The target is the HotDog ACOT-type domain-containing protein from Burkholderiales.

Target sequence: MDWPTALSSASSTEMLRSELVLPRHANHYGTLFGPEALSWLGQNAHMVATRFCFQDIVMVAVKDVQFLAPVPLGSVLHIHSRVSRVGGTSMTVEVHARIDNAAPSDVLRATFEMVAVAAGKPCRITPRTPSEPQPLTSSASDL

Starting minibinder: DDDDDYLRLNILRPVDPDGKKYIRVEVRYGGKEYVFEFDNDDDFDWDDALNSFDVVLEAVERFFFDYR

The two are predicted to dock like this:
């Protein structure tokens, strides 16, 4: 998954957030604790999924979680999440993270499978930002 | 070499033959695979996954790193 060179805050399918690794987040080795890291990735996946469709979202699977390099205490972890697939009731969110003072390579990766729900049951995804309606004001040559 | 330096895992919510959902955690480390399964009477949620992950990670660390 390519790292974004620029990301608009208005994007409905991607999100880039940052976290500072504090002592309460670290294990006794002085690196980001694995469960905490996974929690941050999942929160970002949930955020982008909710931004995409503005529906109740549940995570039904987390796949291919990779802890590729330790994240030292005091690092700033940058987490990129992207909706990579949309099905009828489900979507896939790809998440990866990098730290400021590392080469441009991922330190964490995960893939989240998310489902839109209503009344506790899967429901059809309705994207939050469909095509904008345009009033007809002149010829029909507009697209 | 053949050492997997990275912990890799899947956290899944499959359905058993009786139609009951449960949590399955698949872990790969050191070239071996481990499976942990937990009952879940409710829909899958993030907090339950984190609790299962923490237990799994601790078990893996004790199993492979208790003398490092």
């Amino acid at each position: 998954m390519d790292w974004p060179t620029a990301l608009s805050s208005a994007s409905s399918t991607e999100m880039l957030r940052s976290e500072l690794v504090l002592p309460r987040h670290a294990n006794h080795y002085g690196t980001l604790f694995g469960p905490e890291a996974l929690s941050w990735l999942g929160q970002n996946a949930h955020m982008v999924a909710t931004r995409f469709c503005f529906q109740d979202i549940v995570m039904v699977a987390v796949k291919d979680v990779q802890f590729l390099a330790p994240v030292p205490l005091g690092s700033v972890l940058h987490i990129h999440s992207r909706v990579s697939r949309v099905g009828g009731t489900s979507m896939t969110v790809e998440v990866h993270a990098r730290i400021d003072n590392a080469a441009p390579s991922d330190v964490l990766r995960a893939t989240f499978e998310m489902v839109a729900v209503a009344a506790g049951k899967p429901c059809r995804i309705t994207p939050r930002t469909p095509s904008e309606p345009q009033p007809l004001t002149s010829s029909a040559s507009d697209l | 070499d053949d050492d997997d330096d990275y912990l890799r895992l899947n956290i899944l919510r499959p359905v058993d033959p009786d139609g009951k959902k449960y949590i399955r955690v698949e872990v790969r480390y050191g070239g071996k695979e481990y499976v942990f399964e937990f009952d879940n009477d409710d829909d899958f949620d993030w907090d339950d996954a984190l609790n299962s992950f923490d237990v799994v990670l601790e078990a893996v660390e004790r199993f492979f790193f208790d003398y490092r």

All structures here were predicted, and every binding outcome was computed from them rather than measured.

## Design 1

Carrying Y6I+L50Y+F53M, the binder was predicted to attach more firmly than the starting design, and it became the baseline. The start could not be placed reliably on the target. Now the binder's loop residue I6 lay against target Q66 and L68, and M53 in its helix met target G42 and M59, while Y50 found no consistent partner. Glycine leaves room that a flexible methionine can fill, but no single swap could be credited.

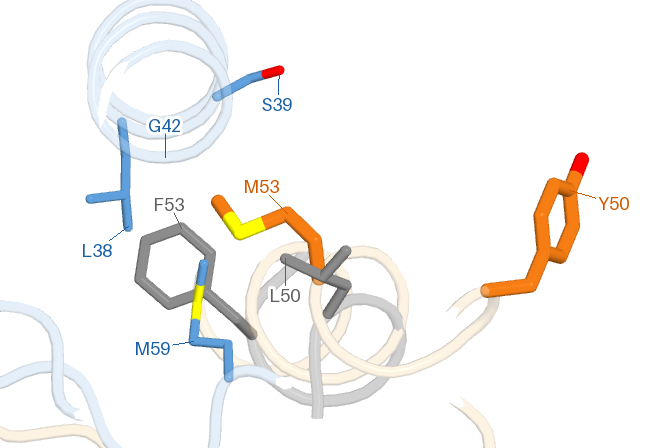
F53M and L50Y near target L38, S39, G42 and M59, with old side chains gray, new ones orange and target residues blue. The close-ups each come from a single predicted structure, whose polar contacts are dashed; the text counts only contacts that most of the models share.

## Design 2

With M53L+E61Y, the binder's predicted affinity fell, and the baseline stood. In the binder's helix, M53 had touched target G42 and M59, and E61 had rested on target P35. The variant's placement was too uncertain to show whether the branched leucine or the bulky tyrosine was responsible.

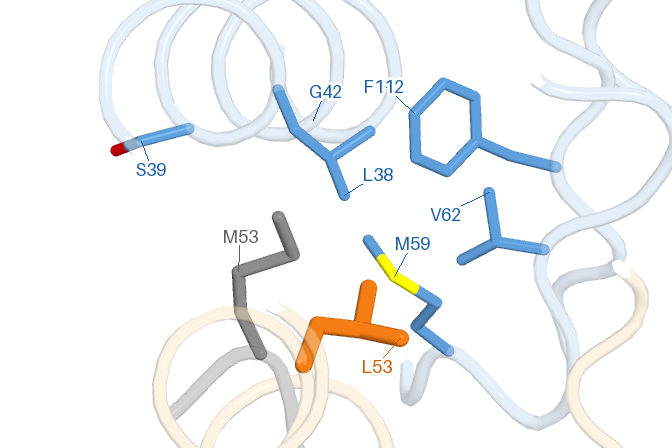
M53L laid onto the baseline's pose, near target L38, G42 and M59.

## Design 3

Against the target, the I6S+I11V+M53L+F64L variant was predicted to perform far worse than the baseline, and it was dropped. All four binder positions had made contact. Besides I6 and M53, strand residue I11 had formed a backbone hydrogen bond with target V62, and helix residue F64 had covered target G34, P35 and F67. No dependable pose survived, perhaps because nonpolar bulk was trimmed at several sites at once.

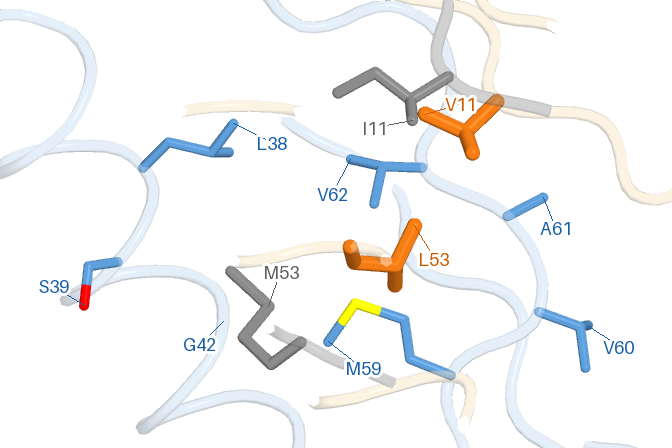
M53L and I11V laid onto the baseline's pose, near target G42, M59 and V62.

## Design 4

I6L seemed to leave predicted affinity lower, so isoleucine stayed. The binder's I6 had fitted against target Q66 and L68, whereas the leucine variant had no reliable placement. The two side chains are isomers, which suggested that shape mattered here, possibly because isoleucine's branch near the backbone favors an extended chain.

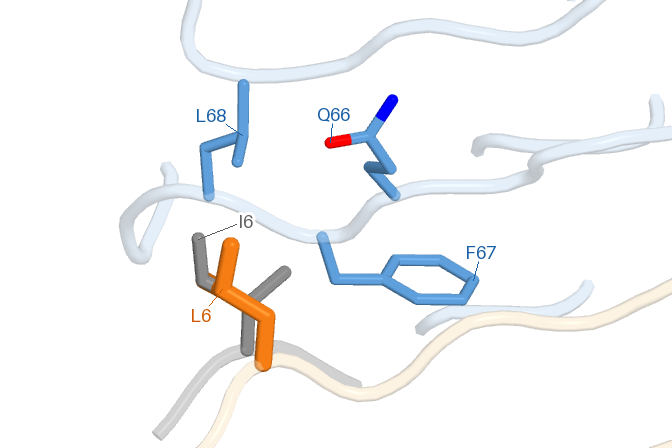
I6L beside target Q66, F67 and L68.

## Design 5

The modelled grip of the F64W variant tightened, making it the baseline. Tryptophan kept the phenylalanine's contacts with target G34, P35 and F67 and also reached target F33, while binder V56 gained contact with target M59. The larger ring probably covered this aromatic and proline surface more fully.

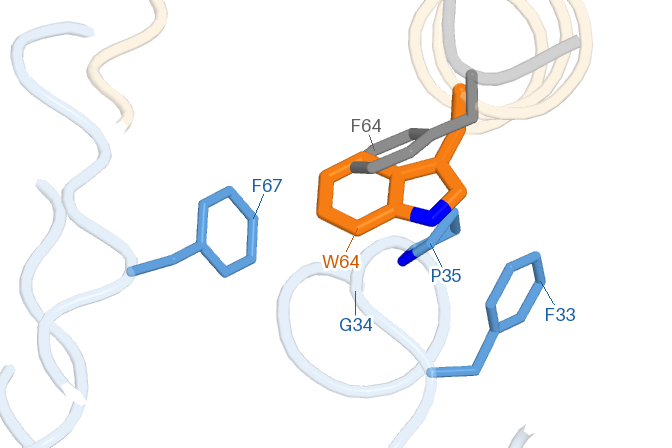
F64W against target F33, G34, P35 and F67.

## Design 6

With F44M+A49L adopted, the target was predicted to be held more tightly, and both swaps were carried forward. Binder loop position 44 stayed off the interface. In the helix, A49 had only grazed target V58, but L49 lay along target M59, V60 and A61 and formed a backbone hydrogen bond with M59.

The pose shifted as well. Binder D48 met target V58 and hydrogen-bonded to the target's M59 backbone, and binder Y50 hydrogen-bonded to target Q43. Binder S52 lost its bond to that same backbone, and binder M53 left target G42 and M59. Leucine plausibly anchored the helix on the target's nonpolar strand, although it was not tested alone.

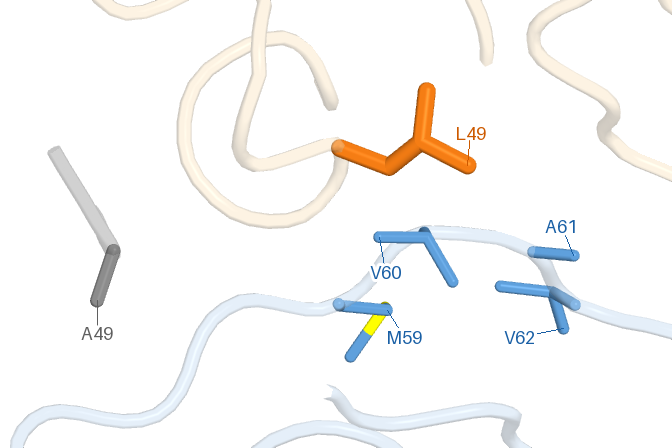
A49L near target M59, V60, A61 and V62, with the old binder laid onto the new pose.

## Design 7

Carrying Y50W, the binder was expected to attach about as firmly as before, and tyrosine was kept. In the binder's helix, Y50 had touched target G42, Q43 and M59 and hydrogen-bonded to Q43. Tryptophan retained only G42 and M59. Either ring apparently served, and the hydrogen bond seemed dispensable.

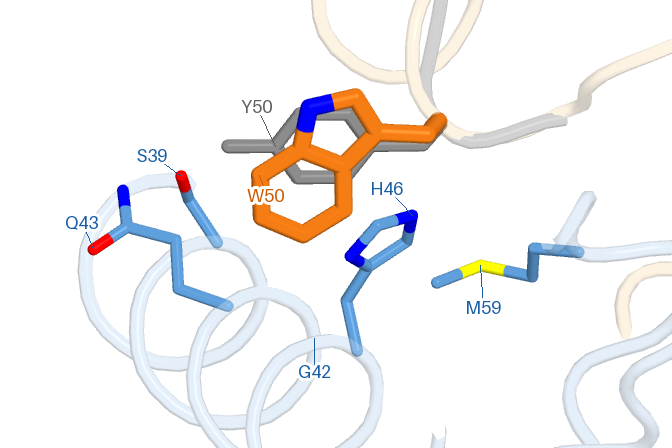
Y50W near target G42, Q43, H46 and M59.

## Design 8

When the binder carried R13A+R68Q, its computed affinity fell, and neither swap was kept. Binder loop position 13 only brushed target V60 with either residue. The terminal R68 had leaned on target Y29, which glutamine scarcely reached. Arginine stacks well on aromatic rings, so that loss may have mattered, but the two lost charges were not tested separately.

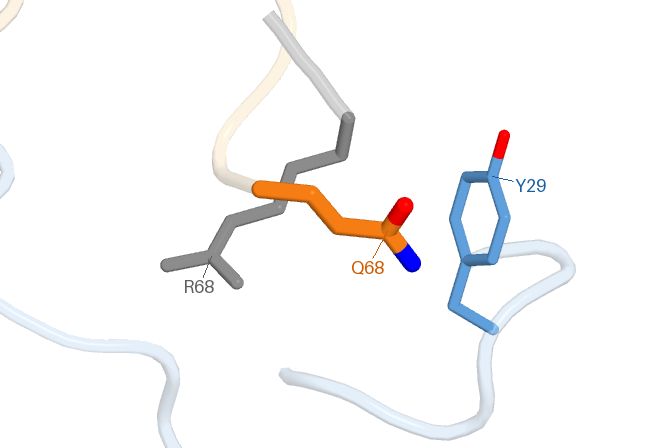
R68Q near target Y29, with the old binder laid onto the new pose.

## Design 9

The N40V+M53L+F65E+R68Q variant was predicted to outperform the baseline and replaced it. In the binder's helix, M53 had been resting on target L38. Now L53 met target M59, and binder L57 took up the contact with L38. Binder position 40 remained away from the target, positions 65 and 68 lost touch with target Y29, and binder Y50 lost its hydrogen bond to target Q43.

The leucines may have seated the helix better, though no swap was isolated. M53L and R68Q had both appeared in weaker designs, a reminder that a group's outcome says little about each member.

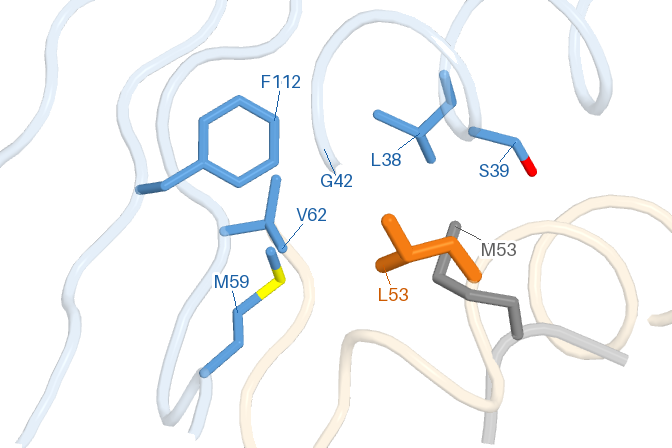
M53L near target L38, G42 and M59.

## Design 10

W46A appeared to lower predicted affinity, and the baseline was unchanged. Neither residue at this binder loop position engaged the target consistently, so the contacts offered no explanation. The tryptophan may have supported the binder's own fold.

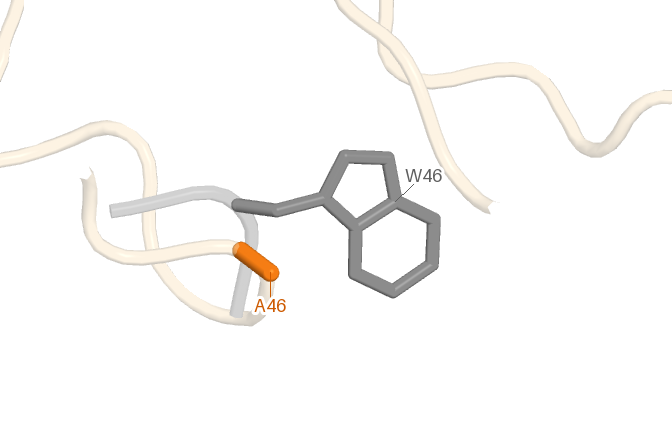
W46A, with no target residue close enough to be drawn.

## Design 11

The predicted grip of the L12F variant loosened greatly, so leucine stayed. In the binder's strand, L12 had lightly touched target A61 and K63. Phenylalanine brushed target V60 and A61 instead, and binder L53 lost target M59. The rigid ring may have disturbed the seating of the binder while gaining little contact itself.

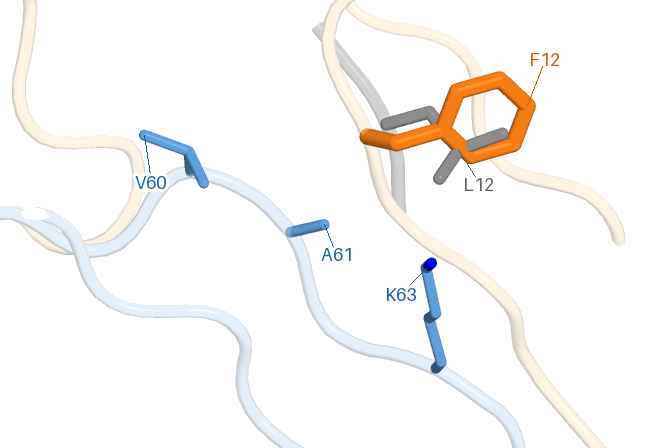
L12F beside target V60, A61 and K63.

## Design 12

With L12Y in place, the target was expected to be held far more weakly, and this swap was also set aside. Tyrosine pressed on target A61 more fully than leucine had, but binder R13 and L49 lost target V60, and binder L53 lost target M59. As with phenylalanine, a ring here seemed to come at the expense of other contacts.

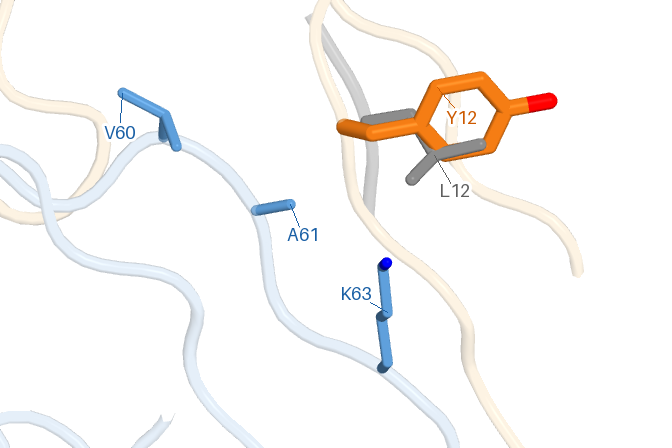
L12Y beside target V60, A61 and K63.

## Design 13

Carrying L57F, the binder was predicted to attach less firmly, and leucine was retained. Both residues at this helix position lay against target P35 and L38, but with phenylalanine, binder L53 lost target M59. The extra bulk perhaps nudged the helix out of its best position.

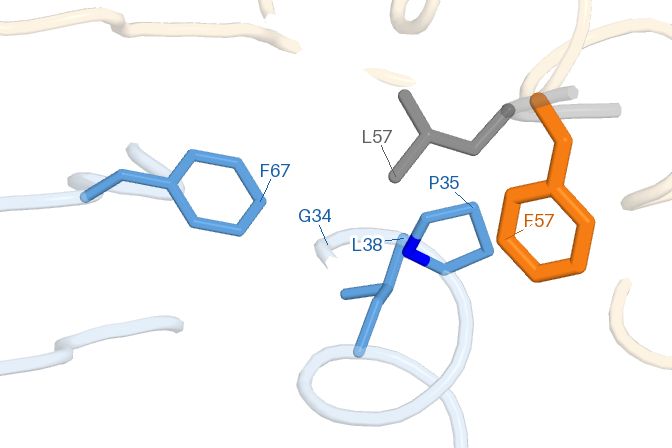
L57F near target G34, P35, L38 and F67.

## Design 14

With L12F+S52A+D66Q, the binder's modelled affinity fell sharply, and the baseline held. Binder L12 had skimmed target A61 and K63, while helix residues S52 and D66 had no lasting partners. The variant could not be positioned with confidence. L12F was the likeliest cause, given its effect alone.

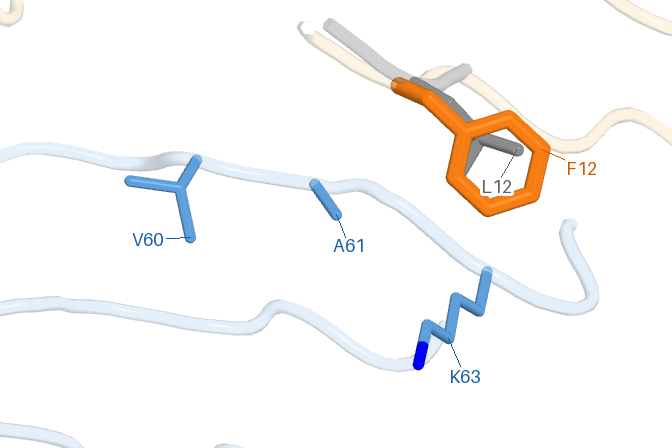
L12F near target V60, A61 and K63.

## Design 15

The D1M+D66Q variant was predicted to perform on par with the baseline and was not adopted. At the binder's N-terminus, methionine reached target L68, where aspartate had made no regular contact. Binder L9 gained target F67, and binder position 66 stayed clear of the target. The added nonpolar contact apparently counted for little, perhaps because chain ends are mobile.

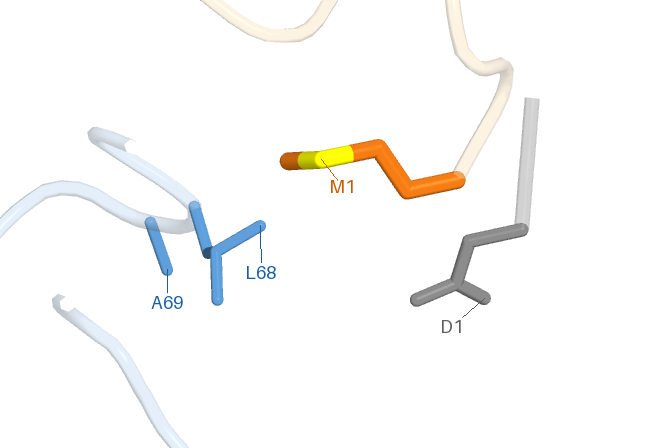
D1M near target L68 and A69, with the old binder laid onto the new pose.

## Design 16

L12F+N51E seemed to leave computed affinity far lower, and the pair was discarded. Binder F12 settled on target A61, which leucine had merely brushed, and helix position 51 had no target partner either way. Binder L9 gained target F67, and binder D48 hydrogen-bonded to target H46, but binder R13 and L49 lost target V60. This again suggested that a ring at position 12 displaced its neighbors.

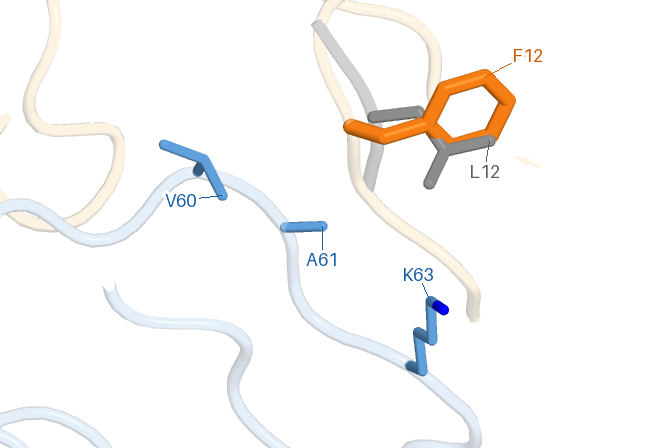
L12F next to target V60, A61 and K63.

## Design 17

The expected grip of the D1M+W46A+L57F variant loosened greatly, leaving the baseline in place. Binder M1 just reached target L68, and binder position 46 remained out of contact. Binder F57 kept target P35 but traded target L38 for G34 and F67. W46A and L57F had each weakened predicted binding alone, so their costs probably combined.

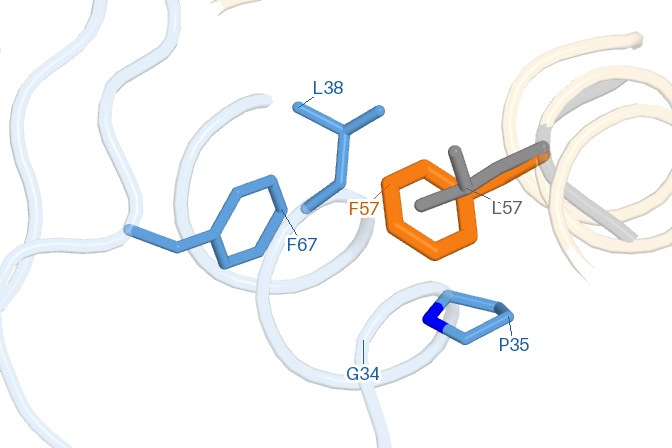
L57F beside target G34, P35, L38 and F67.

## Design 18

With L12F+L49I+E61D adopted, the target was predicted to be held far more weakly, and the swaps were not kept. Binder F12 pressed on target A61 and K63, and shortening binder E61 ended a faint contact with target F33. Binder I49 lost all of leucine's contacts with target M59, V60 and A61, including the backbone hydrogen bond.

The pose shifted, and binder D48 let go of target V58 and M59. Binder R13 exchanged its packing against target V60 for a backbone hydrogen bond, while binder N10 met target K63 and binder V15 met target V60. Isoleucine may have suited the start of the helix poorly, but L12F prevented a separate verdict.

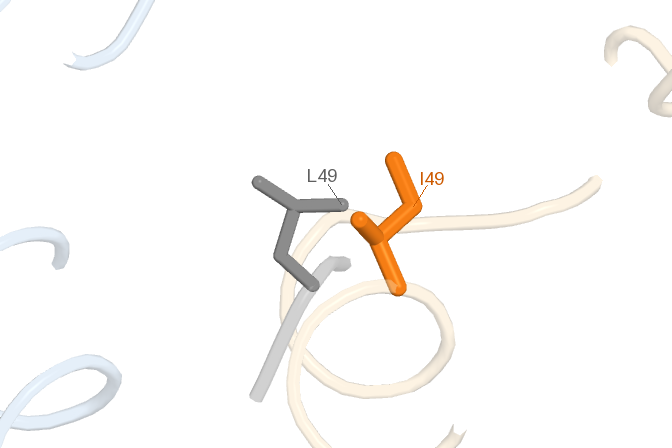
L49I, with the old binder laid onto the new pose and no target residue close enough to be drawn.

## The overall best

Design 9 was the best, with a confidently modelled interface and far better predicted binding than the start. It carried Y6I+N40V+F44M+A49L+L50Y+F53L+F64W+F65E+R68Q.

Final sequence: DDDDDILRLNILRPVDPDGKKYIRVEVRYGGKEYVFEFDVDDDMDWDDLYNSLDVVLEAVERFWEDYQ

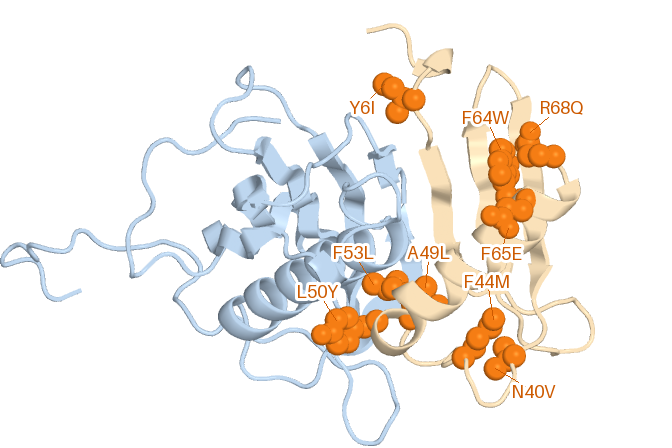
The final complex, with the target pale blue, the binder pale orange and side chains that differ from the start as orange spheres.

## What the target wants

The predictions favored a binder strand paired with the target's V62 to F67 stretch. Backbone hydrogen bonds joined binder L7 to target F67, binder L9 to target D64 and V65, and binder I11 to target V62, and these nonpolar side chains added packing. Binder R8 supplied a salt bridge to target D64 and a hydrogen bond to target Q66, and binder N10 bonded to the target's D64 backbone. Isoleucine was preferred at binder position 6, against target Q66 and L68.

They also favored a helix with a nonpolar face. Binder D48 and L49 held the target's V58 to A61 segment, with an aromatic ring at binder position 50 over target G42 and M59. Binder leucines 53 and 57 covered target M59, P35 and L38. Tryptophan improved on phenylalanine at binder position 64, although it was not among the final model's main contacts.

Above all, the predictions argued against aromatic rings at binder position 12. They also disfavored phenylalanine at 57, leucine at 6, and alanine in place of the binder's W46, even though that tryptophan lay away from the target.